Substitutions in a minibinder directed at a bacteriophage protein

The target was a bacteriophage protein from Pseudomonadota: MAELVRSKTISLVKPIAHDASKTTYEVVELSEPTLLQVQQFYDEQTKSGSLSGMGLLIALVSGVPREAIKKMAFTDYKACEVYMMRFLAYSPTGDDGAK

The starting binder had 94 residues: SDPEFERLAREAERLLAQLPPDSEAYKRLKRVLEGLVQDYEDHVREYRALIRRLRAEGREAELAEAEDEYHLHRKFYRMLARNVIRELRKAIAQ

The site was largely helical. From the binder's third helix, Phe76 lay against target Phe41, Met54, Met85 and Leu88, while Leu80 and Asn83 engaged target Gln45. The second helix reached target Thr46, Lys47, Ser50 and Lys78. All structures and outcomes were computed, and none was measured in a laboratory. Substitutions were made in the parent sequence, meaning the best binder at that point.

With p.His43Tyr and p.Val84Gln, predicted affinity for the target fell. Binder His43 had hydrogen-bonded to target Lys78, whereas the larger tyrosine found no stable partner. Position 84 stayed marginal, and binder His73 lost its hydrogen bond to target Glu81. Fewer polar links may have contributed.

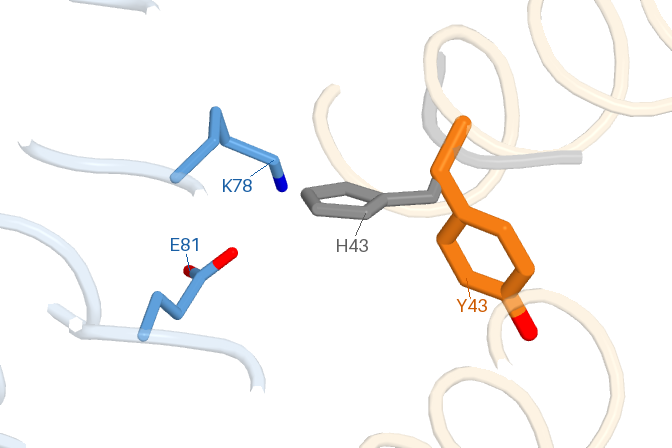
Binder p.His43Tyr beside target Lys78 and Glu81, with the old side chain gray, the new one orange and target residues blue. Here and below, any dashes link polar atoms that lie close in one sampled model; the text counts only contacts that most of the models share.

The p.Leu29Tyr, p.Lys75Gly variant was predicted to associate far less readily than the parent sequence. Tyr29 settled against target Thr46, but binder Arg28 lost its hydrogen bond to that residue's backbone. Gly75 gave up a faint contact with target Ala89 and, being flexible, may have destabilized the third helix.

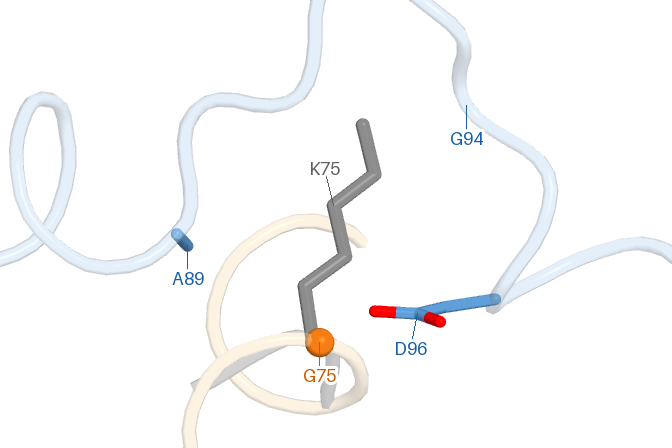
Binder p.Lys75Gly with target Ala89, Gly94 and Asp96.

The p.Leu80Tyr, p.Asn83Leu form was modelled to grip the target much less tightly. Leu80 had rested on target Phe41 and Gln45, and Asn83 had hydrogen-bonded to target Gln45 and the Tyr42 backbone. The variant could not be placed reliably. Tyrosine may have been too bulky, and a leucine side chain cannot replace those hydrogen bonds.

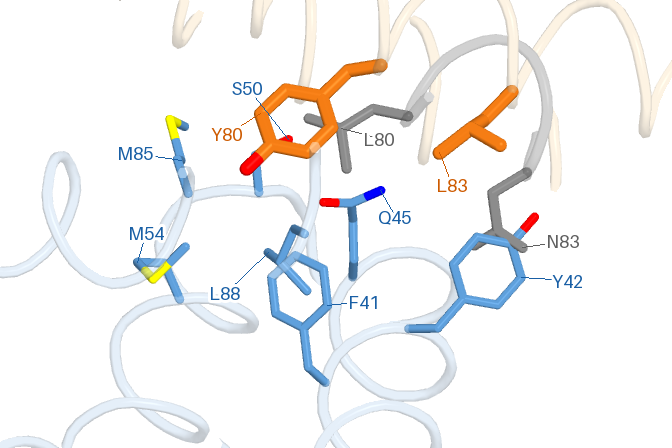
Binder p.Leu80Tyr and p.Asn83Leu with target residues including Phe41, Tyr42 and Gln45.

In the p.Arg28Thr, p.Glu87Leu design, computed binding was far weaker than in the parent sequence. Both original residues had contacted target Thr46, with Arg28 also lying along target Lys47. No dependable complex emerged, although threonine was plausibly too short to reproduce arginine's hydrogen bond.

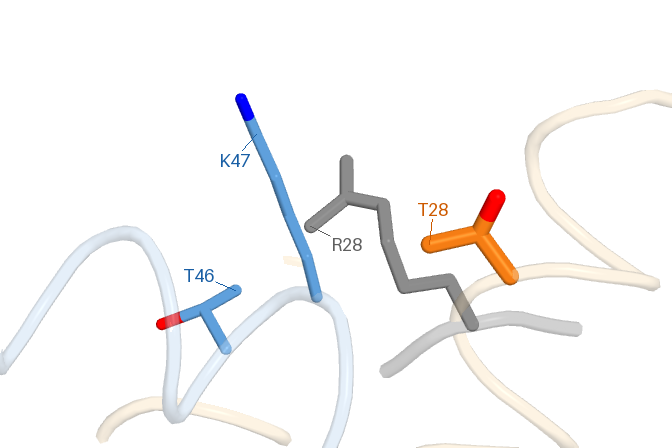
Binder p.Arg28Thr with target Thr46 and Lys47.

Predicted binding strength for p.Lys75Ile with p.Glu87Asp was much lower than for the parent sequence. Lys75 had grazed target Ala89, and Glu87 had leaned on target Thr46. The new arrangement was too uncertain for contacts to explain the loss, though aspartate generally suits helices poorly.

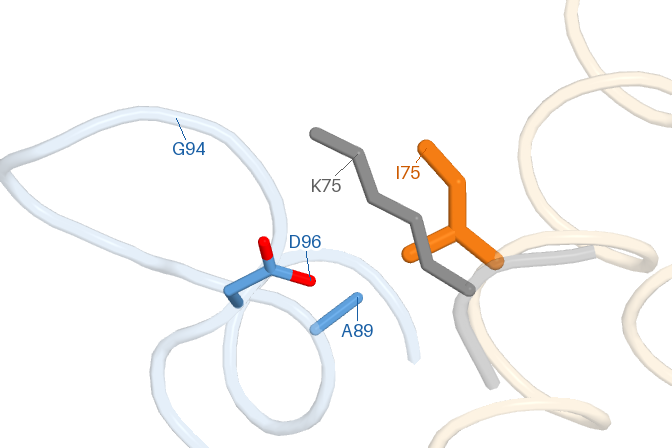
Binder p.Lys75Ile with target Ala89, Gly94 and Asp96.

With p.Asp68Glu and p.Met79Ile, predicted affinity rose. Met79 had only brushed target Tyr42 and Leu88, whereas the branched isoleucine nestled against target Tyr42 and Ala89. Binder Lys75 also gained a hydrogen bond to the target Ala89 backbone. Glu68 made no lasting contact, but its contribution was not isolated. Both substitutions were carried forward.

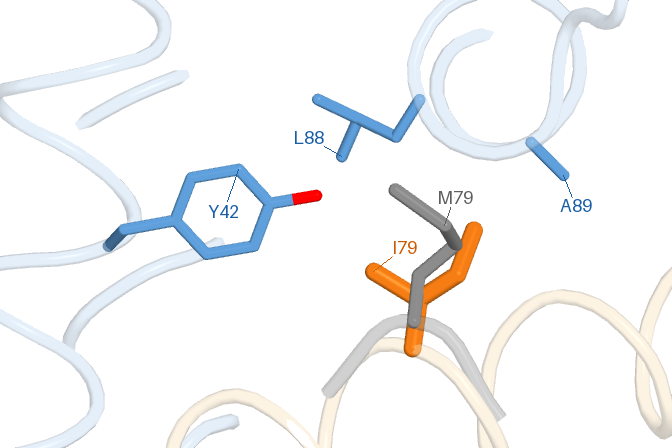
Binder p.Met79Ile with target Tyr42, Leu88 and Ala89.

The p.Glu69Asp, p.Lys75Tyr variant was expected to associate less readily than the new parent sequence. Position 69 still touched target Val82. Tyr75 exchanged lysine's bond to the target Ala89 backbone for packing against target Asp95 and a hydrogen bond to target Asp96. These loop residues may have offered a less secure hold.

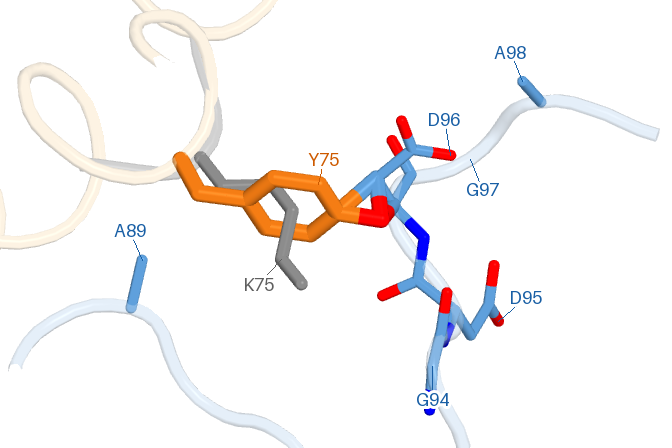
Binder p.Lys75Tyr with target residues including Ala89, Asp95 and Asp96.

The p.Arg28Lys, p.Glu69Asp form was predicted to hold the target less tightly. Lys28 stayed against target Lys47 but lacked arginine's bond to the target Thr46 backbone, and binder Asn83 lost its bond to the target Tyr42 backbone. New salt bridges from binder Asp69 and Glu65 to target Arg86 apparently did not compensate.

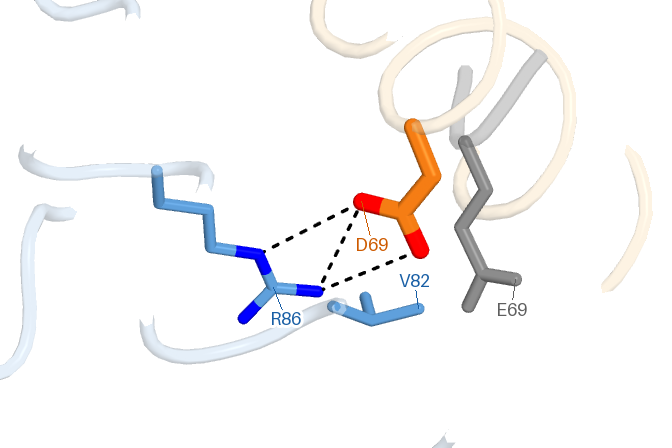
Binder p.Glu69Asp with target Val82 and Arg86.

In the p.Val32Asn, p.Lys75Arg design, modelled binding was weaker than in the parent sequence. Asn32 replaced valine's packing against target Thr46 with hydrogen bonds to the target backbone at Gln45 and Thr46, perhaps too little return for shedding water from a polar group. Arg75 kept the bond to target Ala89, while binder Asn83 lost its bond to target Tyr42.

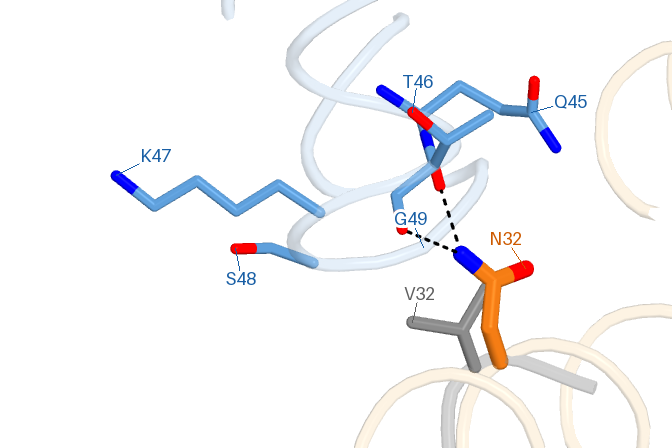
Binder p.Val32Asn with target Gln45 through Gly49.

Computed binding strength for p.Leu80Phe with p.Val84Ile was far below that of the parent sequence. Phe80 left target Phe41 and lay against target Gln45 and Ser50, while Ile84 remained peripheral. Binder Phe76 and Ile79 lost packing against target Leu88 and Ala89, respectively, suggesting that the ring disturbed the neighbouring hydrophobic fit.

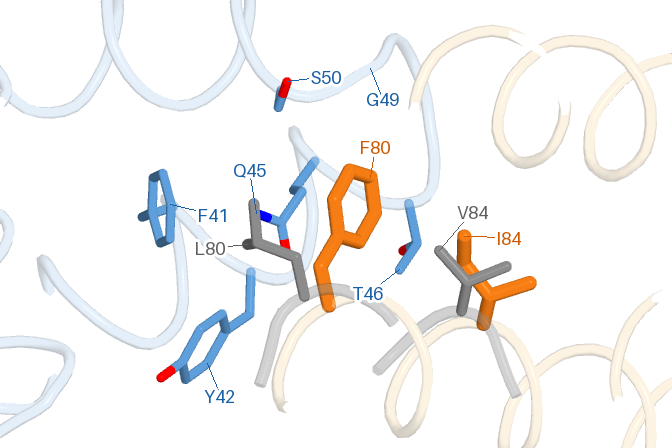
Binder p.Leu80Phe and p.Val84Ile with target residues including Phe41, Gln45 and Ser50.

With p.Leu72Asp and p.Glu87Asp, predicted affinity fell sharply. Leu72 had covered target Met85 and Arg86, and Glu87 had met target Thr46. The binder's position became uncertain, but short, charged aspartates probably could not supply the same packing.

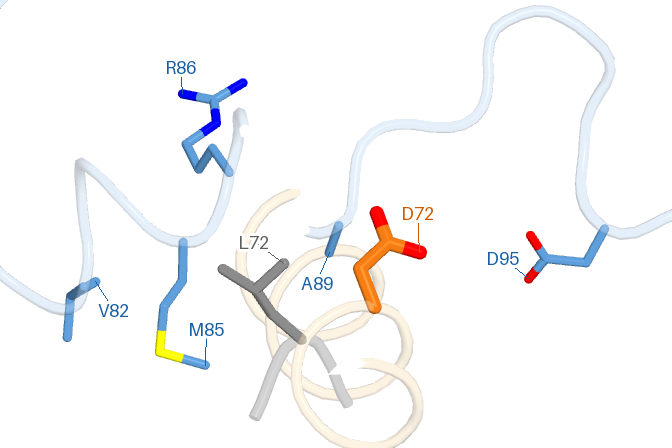
Binder p.Leu72Asp with target residues including Met85 and Arg86.

The p.His71Leu, p.Ile79Lys variant was predicted to associate about as readily as the parent sequence, which was retained. Neither residue at position 71 engaged the target steadily. Lys79 lay against target Leu88 and Ala89 rather than Tyr42 and Ala89, its hydrocarbon stem perhaps standing in for isoleucine. Binder Lys75 lost its hydrogen bond without evident net cost.

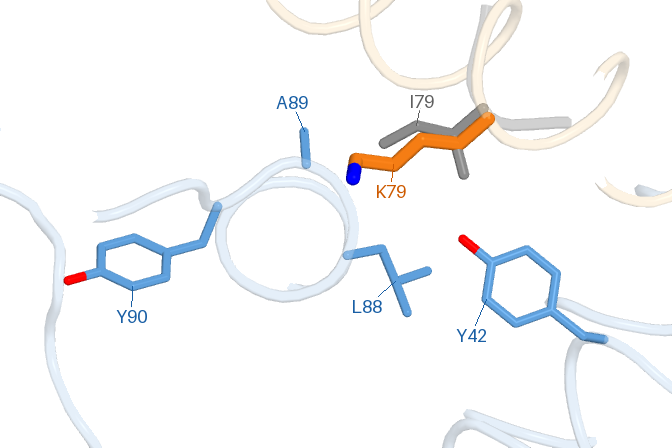
Binder p.Ile79Lys with target Tyr42, Leu88, Ala89 and Tyr90.

The p.His43Lys, p.Glu87Ala form was modelled to grip the target more tightly. His43 had by now only skimmed target Lys78 and Glu81, whereas the longer, positive lysine formed a salt bridge with that glutamate. Ala87 preserved contact with target Thr46, suggesting that a methyl group sufficed. Binder Val32 gained contact with target Gly49, and binder Asp39 lost its hydrogen bond to target Ser50. Both substitutions were kept.

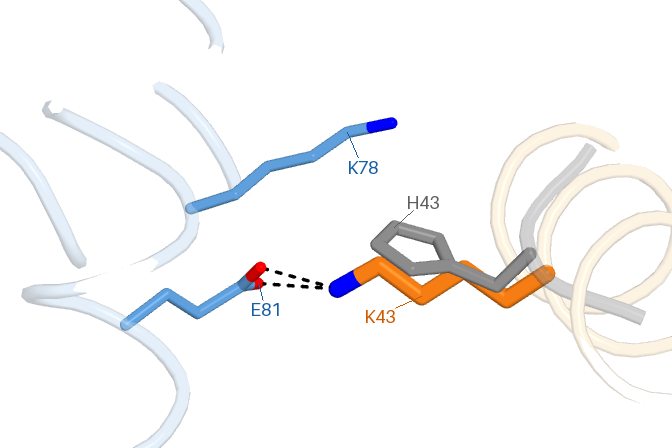
Binder p.His43Lys with target Lys78 and Glu81.

In the p.Leu72Ile, p.His73Met design, predicted binding was stronger than in the parent sequence. Ile72 maintained leucine's contacts with target Met85 and Arg86. Met73 pressed against target Met85, which histidine had scarcely reached, so a flexible nonpolar chain may have suited this surface better. The pair entered the parent sequence together.

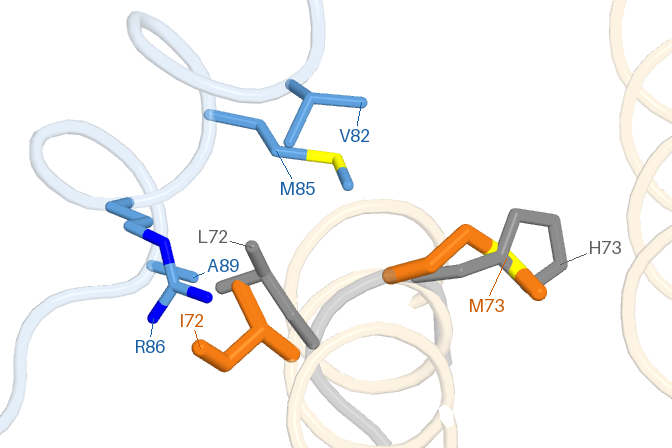
Binder p.Leu72Ile and p.His73Met with target Val82, Met85, Arg86 and Ala89.

Expected binding strength for p.Tyr47Gln with p.Ile72Trp was lower than for the parent sequence. Gln47 lost tyrosine's light contacts with target Val82 and Met85. The bulky Trp72 also left target Met85, touching target Arg86, Ala89 and Tyr90, and binder Lys75 lost its hydrogen bond. Reduced cover of the methionine was a possible cause.

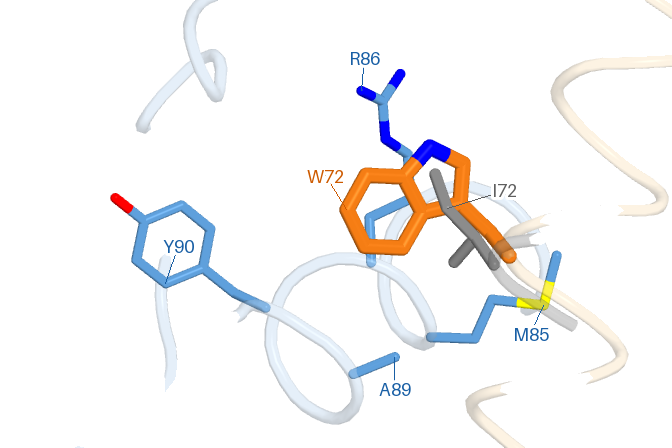
Binder p.Ile72Trp with target Met85, Arg86, Ala89 and Tyr90.

With p.His71Glu and p.Lys75Arg, predicted affinity stayed roughly where it was, and neither was adopted. His71 had come to rest against target Asp96, where glutamate now placed a like charge, possibly tolerated because the loop could move. Arg75 preserved the hydrogen bond to the target Ala89 backbone.

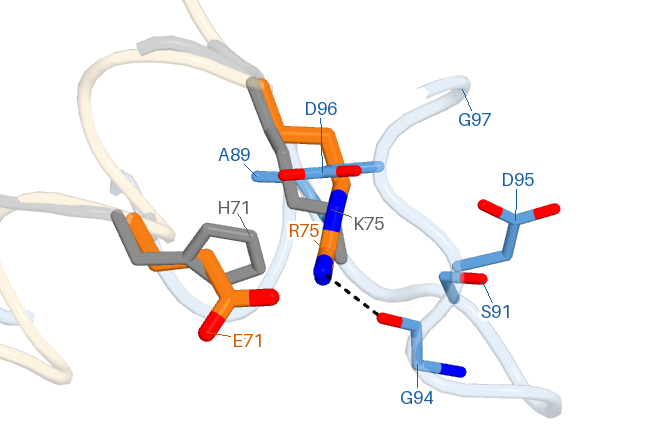
Binder p.Lys75Arg and p.His71Glu with target residues including Ala89 and Asp96.

The p.Met73Arg, p.Leu80Phe form was predicted to hold the target far less tightly. Met73 had contacted target Met85, and Leu80 target Phe41 and Gln45. No trustworthy structure resulted, but added charge and bulk at these closely packed positions could each have contributed.

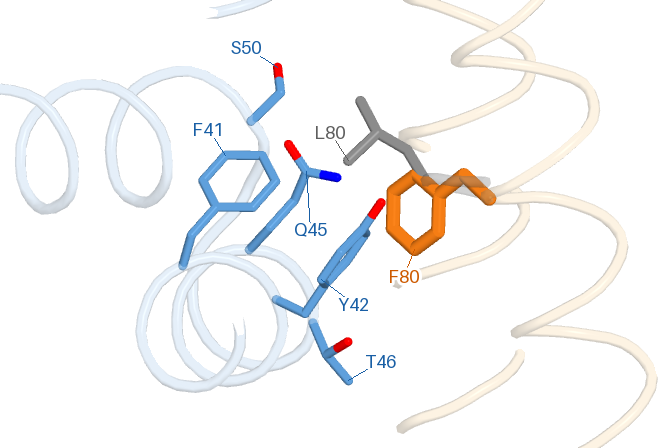
Binder p.Leu80Phe with target residues including Phe41, Gln45 and Ser50.

The best design, predicted to bind far better than the starting one, combined p.His43Lys, p.Asp68Glu, p.Leu72Ile, p.His73Met, p.Met79Ile and p.Glu87Ala: SDPEFERLAREAERLLAQLPPDSEAYKRLKRVLEGLVQDYEDKVREYRALIRRLRAEGREAELAEAEEEYHIMRKFYRILARNVIRALRKAIAQ

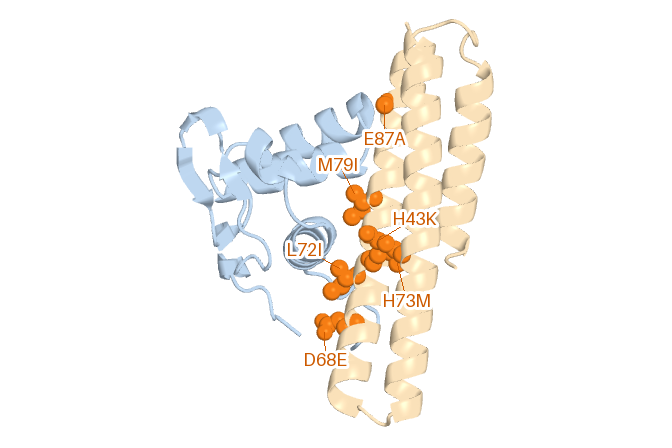
The final complex, with the target pale blue, the binder pale orange and side chains differing from the start as orange spheres.

Because substitutions came in pairs, preferences at single positions remained inferences. The predictions favored a nonpolar face on the binder's third helix: Phe76, never varied, at the centre, Leu80 against target Phe41, Ile72 and Met73 over target Met85, and isoleucine or lysine's long stem at position 79. Binder Val32 and a small Ala87 suited target Thr46. Around this face, the favored binder made hydrogen bonds to the target backbone through Arg28, Asn83 and, less critically, lysine or arginine at position 75. In the final model, binder Lys43, Glu46 and Glu68 also formed salt bridges with target Glu81, Lys78 and Arg86, respectively.

The predictions most consistently disfavored binders with an aromatic ring at position 80, aspartate at 69 or 87, an uncharged residue at 75, or a replacement for Arg28. Single designs also argued against aspartate or tryptophan at 72 and arginine at 73, where medium-sized nonpolar side chains fared best.